# A nanobody against an acidic helix of Rv0095c

A valine stood out on one helix of Rv0095c, a putative uncharacterized protein of Mycobacterium tuberculosis: it was a small, greasy side chain among glutamates, aspartates and the occasional arginine.

Target sequence: MLANSREELVEVFDALDADLDRLDEVSFEVLSTPERLRSLERLECLARRLPAAQHTLINQLDTQASEEELGGTLCCALANRLRITKPEAGRRSAEAKP

Starting nanobody (VHH): EVQLLESGGGLVQPGGSLRLSCAASGFGVKYYAVSWVRQAPGKGPEWVSGINGKRGDIYYADSVKGRFTISRDNSKNTLYLQMNSLRAEDTAVYYCARTSYGFGERYVFYRGQGTLVTVSS

Modelled complex:
Amino acid sequence: MLANSREELVEVFDALDADLDRLDEVSFEVLSTPERLRSLERLECLARRLPAAQHTLINQLDTQASEEELGGTLCCALANRLRITKPEAGRRSAEAKP
Amino acid sequence: EVQLLESGGGLVQPGGSLRLSCAASGFGVKYYAVSWVRQAPGKGPEWVSGINGKRGDIYYADSVKGRFTISRDNSKNTLYLQMNSLRAEDTAVYYCARTSYGFGERYVFYRGQGTLVTVSS
Repeated sequence: MLANSREELVEVFDALDADLDRLDEVSFEVLSTPERLRSLERLECLARRLPAAQHTLINQLDTQASEEELGGTLCCALANRLRITKPEAGRRSAEAKP
Repeated sequence: EVQLLESGGGLVQPGGSLRLSCAASGFGVKYYAVSWVRQAPGKGPEWVSGINGKRGDIYYADSVKGRFTISRDNSKNTLYLQMNSLRAEDTAVYYCARTSYGFGERYVFYRGQGTLVTVSS
């Protein structure tokens, strides 16, 4: 298994942002009903895959970051930085645990 | 395939102007950070100017502020650099590049073959 460089990680996020911007601009008018249904399924699958990356990051923050670096507890830091409620931050933290 | 093709370089006298162009293919200049980077003979690369992504925020190196203007035409997928008040120290090969935005660091992911600008009497 190869470790990712910082450069590779930056490129991955830049490409994801660019593709989401393009997706906001596409038209689905050329698709048939079955193709539109398949597109919805693909979008749902993509949405369900994002939590895995989030869980990895949250777990690394929980195990590797000090409260000084976070500016508080993990839960408070997640709530503030992600602009979500503390109950939601707690739920995501619990879901990230192995 | 990402390709970047620079043009518009040449020989110019100090105080003169040039306009560089960069035709991009394989990606949309609207959606990525794109930059001009230059390399003078015997020196390392120097980032000159960039436009970030869909928002289109523009940045310049201090050495070129007020003299150079970066722009892009998203419909032609093309990046430009208008260079005014040129000086001998602007002599370099100028590269068009797809670069990073975010994290505060400037990674060059792709660049073209470059176009030579020579500023000499």

Structures, and the effect of each change on binding, came from computation rather than measurement. Each round altered the template, the best design up to that point. Numbering ran sequentially along each chain, with no antibody scheme, and residues below are the nanobody's unless assigned to the target.

## The three binding loops

Round 1 combined Y32->I in CDR1, K54->H in CDR2 and V108->Y in CDR3, and was expected, with some doubt, to reduce affinity. It removed one aromatic ring and a positive charge while enlarging position 108. Neither the template nor the variant could be placed reliably on the target, so contacts offered no explanation.

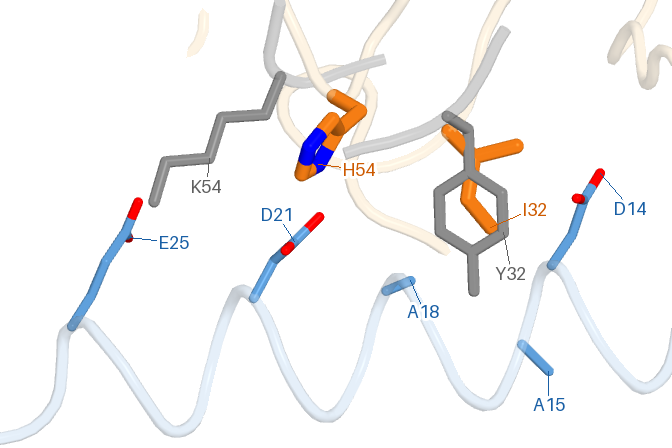
K54->H and Y32->I with target D14, A15, A18, D21 and E25, showing old side chains in gray, new ones in orange and target residues in blue. Dashes in these pictures mark polar contacts in a single prediction; only those that persist from model to model count as bonds in the text.

In round 2, S100->K, Y107->H and V108->H were together expected to reduce affinity. CDR3 received a long cation in place of a small hydroxyl, along with two polar imidazoles. The binding geometry remained uncertain.

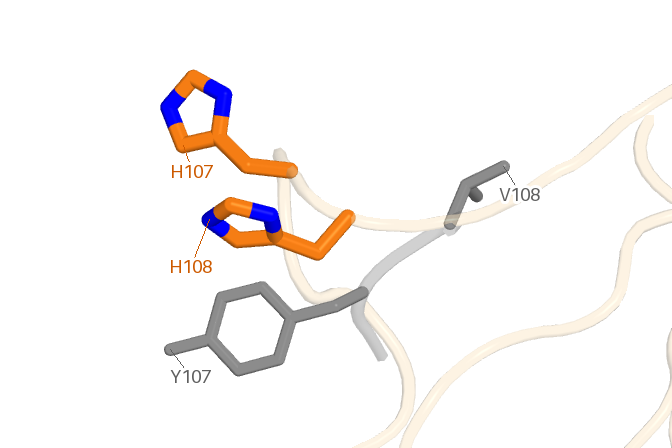
Y107->H and V108->H, with the old binder laid onto the new pose and no target residue near enough to draw.

Round 3 tried Y31->M, S100->R and E105->Q, for which the prediction was reduced affinity. CDR1 lost a ring and CDR3 became more positive. Such a charge might seem suited to an acidic helix, but no dependable pose emerged.

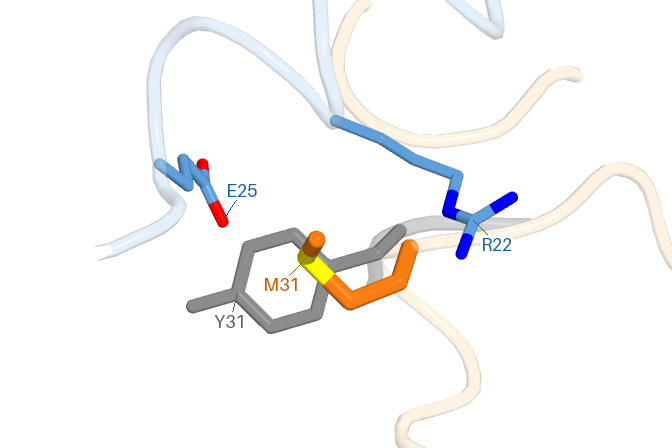
Y31->M with target R22 and E25, the old binder overlaid on the new pose.

Round 4 made the single change S100->T, which was expected to leave affinity about the same. Threonine kept the hydroxyl and added only a methyl group. Position 100 may have preferred small residues to lysine or arginine, although neither of those had been tested alone. The template kept its serine.

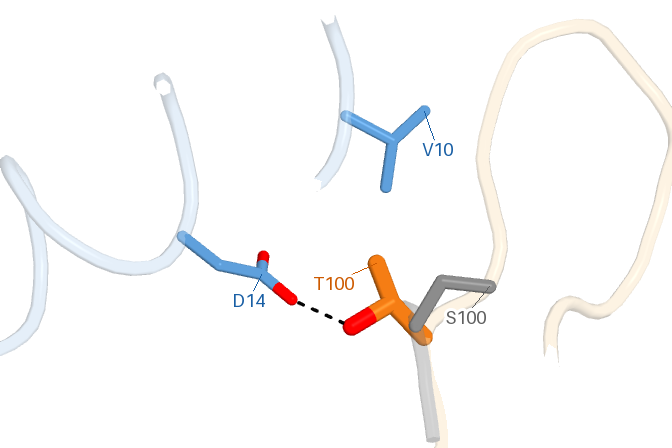
S100->T with target V10 and D14.

## Aromatic side chains of CDR1 and CDR3

K30->W, Y31->F and F109->D made up round 5 and were expected to reduce affinity. CDR1 became more hydrophobic, while CDR3 traded a ring for a carboxylate. Repulsion from the target's acids was a possible cause, without a trustworthy pose to support it.

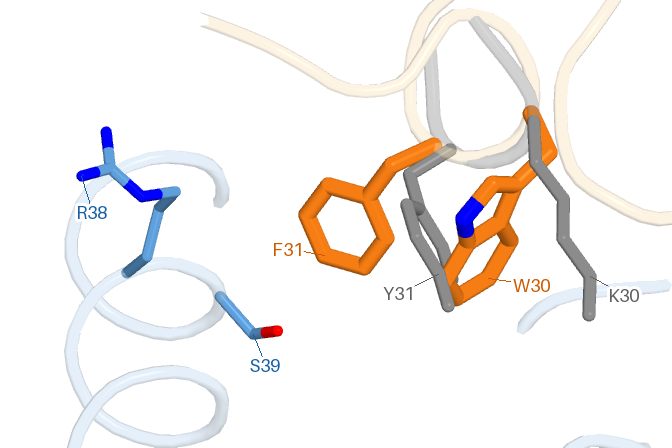
Y31->F and K30->W with target R38 and S39, the old binder overlaid on the new pose.

For round 6, K30->R, Y107->N and Y110->K, little difference in affinity was predicted. Arginine preserved the charge at position 30, and two CDR3 tyrosines gave way to polar residues at no apparent net cost. None of these changes was kept.

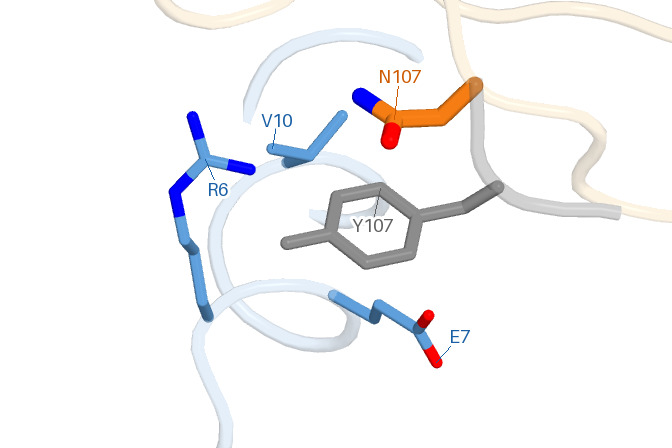
Y107->N with target R6, E7 and V10.

Y107->K, alone in round 7, was expected to reduce affinity. A flexible cation replaced a broad ring. Because the previous set had tolerated asparagine there, lysine's charge or length may have mattered more than the missing ring.

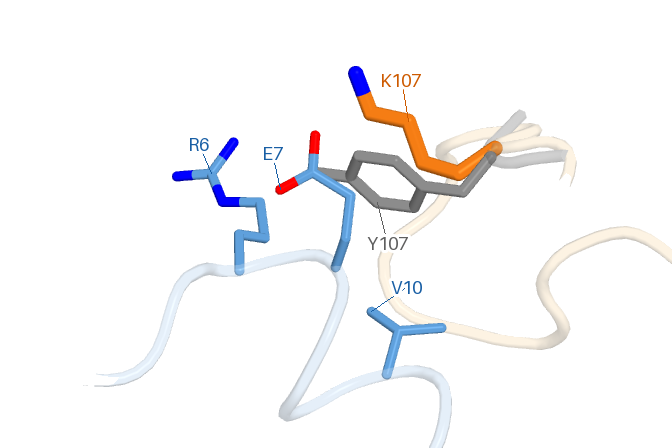
Y107->K with target R6, E7 and V10.

Round 8 introduced Y31->W, Y101->R and F109->H, and a reduction in affinity was expected. The CDR1 ring grew, while two CDR3 aromatics became more polar. With the pose unsettled, the loss could not be traced to a contact.

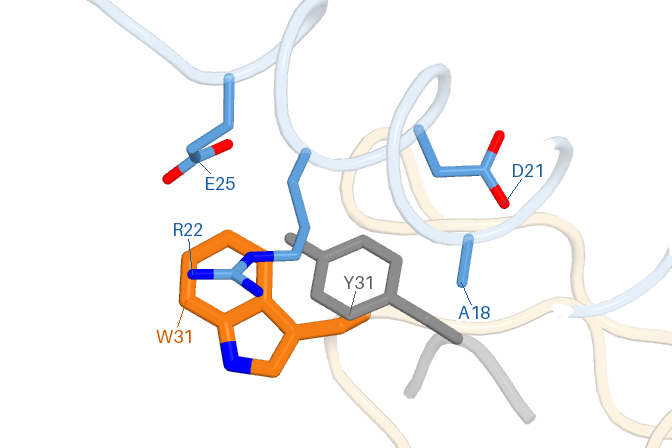
Y31->W with target A18, D21, R22 and E25.

## Charged positions in CDR2 and CDR3

In round 9, K54->R, Y101->H and Y107->W were expected to roughly preserve affinity. These were fairly conservative changes, retaining a cation at position 54 and rings at 101 and 107. The template stayed as it was.

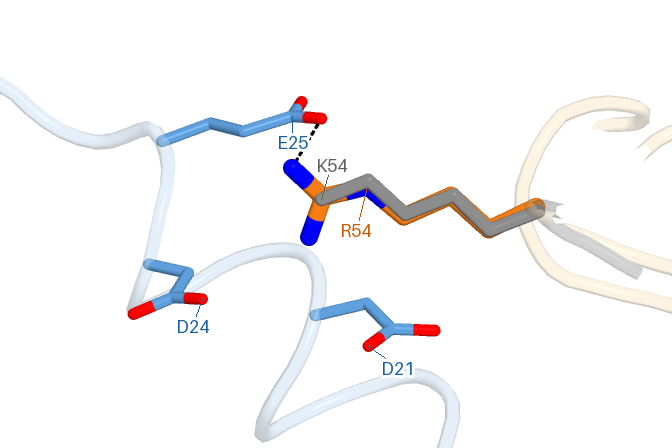
K54->R with target D21, D24 and E25.

Round 10 brought R98->Y, E105->I and Y107->N, a set expected to reduce affinity. It stripped two charges from CDR3. Since N107 had appeared in a neutral set, suspicion fell on positions 98 and 105, though neither was isolated.

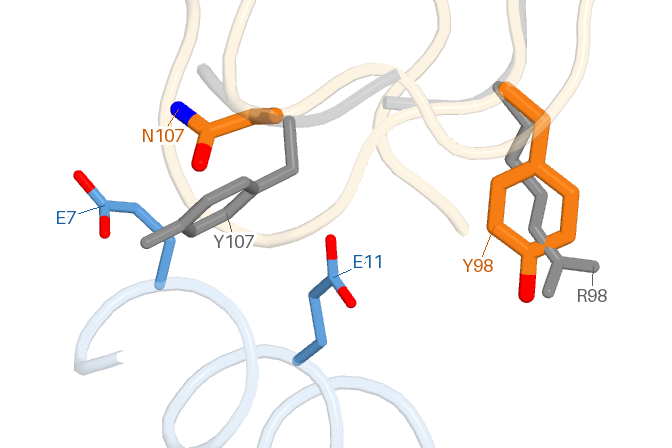
Y107->N and R98->Y with target E7 and E11, the old binder overlaid on the new pose.

With K54->R, E105->Y and Y107->K in round 11, predicted affinity fell. Lysine at 107 had been unfavorable alone and might have sufficed to explain this. Every set that replaced E105 had also fared poorly, but always with other changes present.

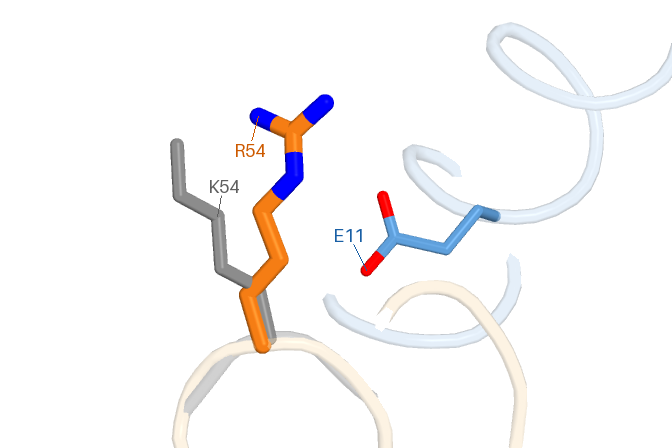
K54->R with target E11, the old binder overlaid on the new pose.

## The middle of CDR3 and its surroundings

Round 12 combined Y32->F, K54->N and F103->Y and was expected to reduce affinity. CDR1 lost a hydroxyl, CDR3 gained one and CDR2 lost a charge. No reliable contacts accounted for the result, and the starting nanobody remained the template.

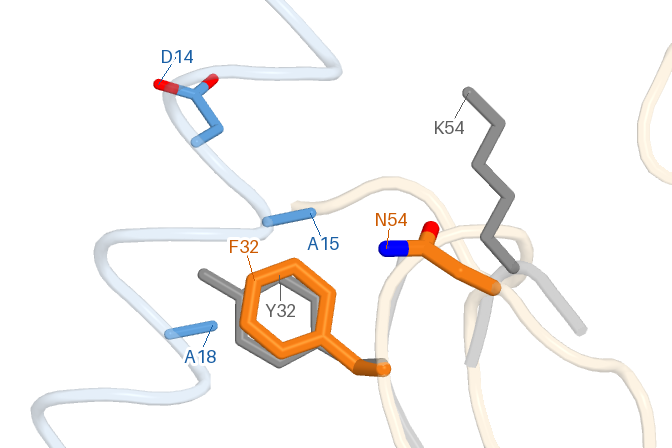
Y32->F and K54->N with target D14, A15 and A18, the old binder overlaid on the new pose.

G102->Y, alone in round 13, was expected to enhance affinity greatly. Where the glycine version had lacked a convincing pose, the variant settled with Y102 against the target's V10. A side chain here could cover that hydrophobic spot, and replacing flexible glycine may also have steadied CDR3. This design became the template.

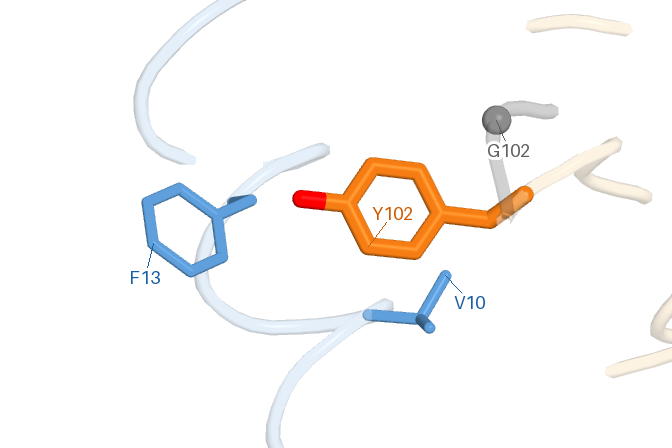
G102->Y with target V10 and F13.

Round 14 added A33->G, Y107->F and F109->L, with a slight enhancement of affinity expected. Position 33 in CDR1 made no lasting target contact before or after. Y107 had rested against target E7 and V10, and F107 reached target R6 as well. L109 lay against target E7, V10 and E11, as F109 had, suggesting that either hydrophobic side chain could cover the valine and the glutamates' carbon stems.

Elsewhere, Y102 gained contact with target F13, E105 formed a salt bridge with target R6, and Y110 leaned against target E11. No single change could be credited, and all three entered the template.

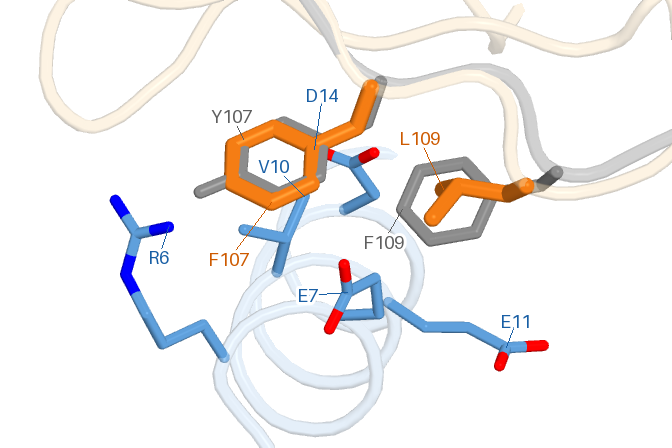
F109->L and Y107->F with target R6, E7, V10, E11 and D14.

In round 15, Y102->E and the reversions F107->Y and L109->F were expected to enhance affinity slightly, and were kept. E102 still lay against target V10 but no longer touched target F13. Positions 107 and 109 retained their partners, while Y110 lost its packing against target E11. These contacts did not explain the gain. They did suggest that position 102 needed no ring: glutamate, like tyrosine, offered carbon atoms to the valine and a less flexible backbone than glycine.

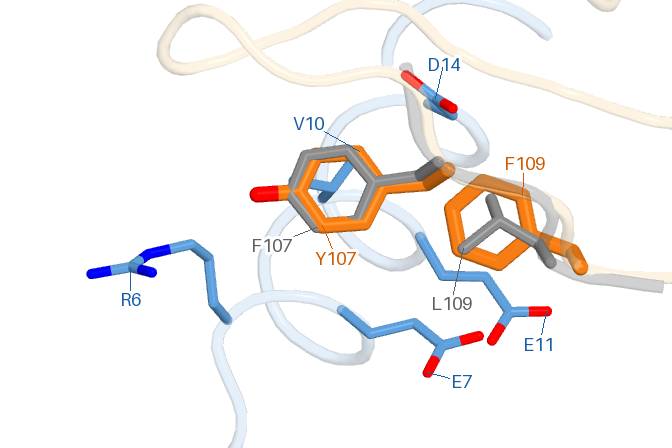
L109->F and F107->Y with target R6, E7, V10, E11 and D14.

## The whole helical face

The design from round 15 was the best overall. It differed from the start only by A33->G and G102->E, yet its predicted affinity was far higher. Its interface was modelled with moderate confidence.

Final sequence: EVQLLESGGGLVQPGGSLRLSCAASGFGVKYYGVSWVRQAPGKGPEWVSGINGKRGDIYYADSVKGRFTISRDNSKNTLYLQMNSLRAEDTAVYYCARTSYEFGERYVFYRGQGTLVTVSS

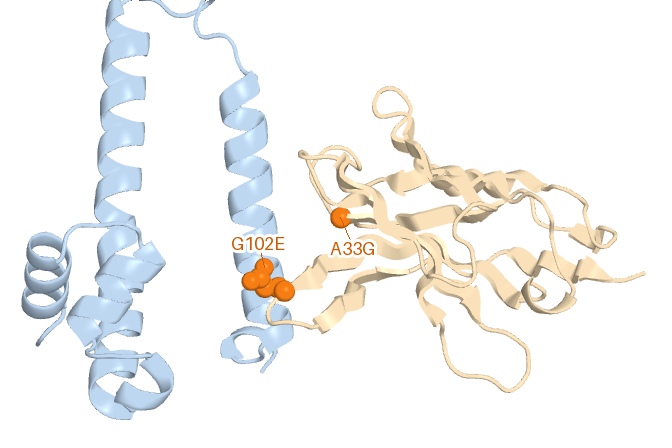
The whole final complex, with the target pale blue, the binder pale orange and side chains that differ from the start as orange spheres.

The predictions favored a CDR3 that surrounded the target's V10, using E102, F103, Y107 and F109. The clearest preference was for a side chain at 102, whether tyrosine or glutamate. Tyrosine or phenylalanine served at 107, and phenylalanine or leucine at 109.

Around this cluster, the favored model met the target's acids with cations and hydroxyls. R98 formed a salt bridge and Y110 a hydrogen bond with target E11, while S100 hydrogen-bonded to target D14. Farther along, K54 lay against target D21 and K30 paired with target E25. CDR1 rings covered the helix around its small alanines: Y32 spanned target D14, A15 and A18, and Y31 spanned target A18, D21, R22 and E25, hydrogen-bonding to the last. These roles rested mostly on the model rather than on isolated changes.

The predictions disfavored glycine at 102 and lysine at 107. Less certainly, because the evidence came from combined changes in uncertain poses, they argued against long cations at 100, aspartate or histidine at 109, and replacing Y31, Y32, R98 or E105. They favored covering the valine and placing polar partners precisely over simply adding positive charge.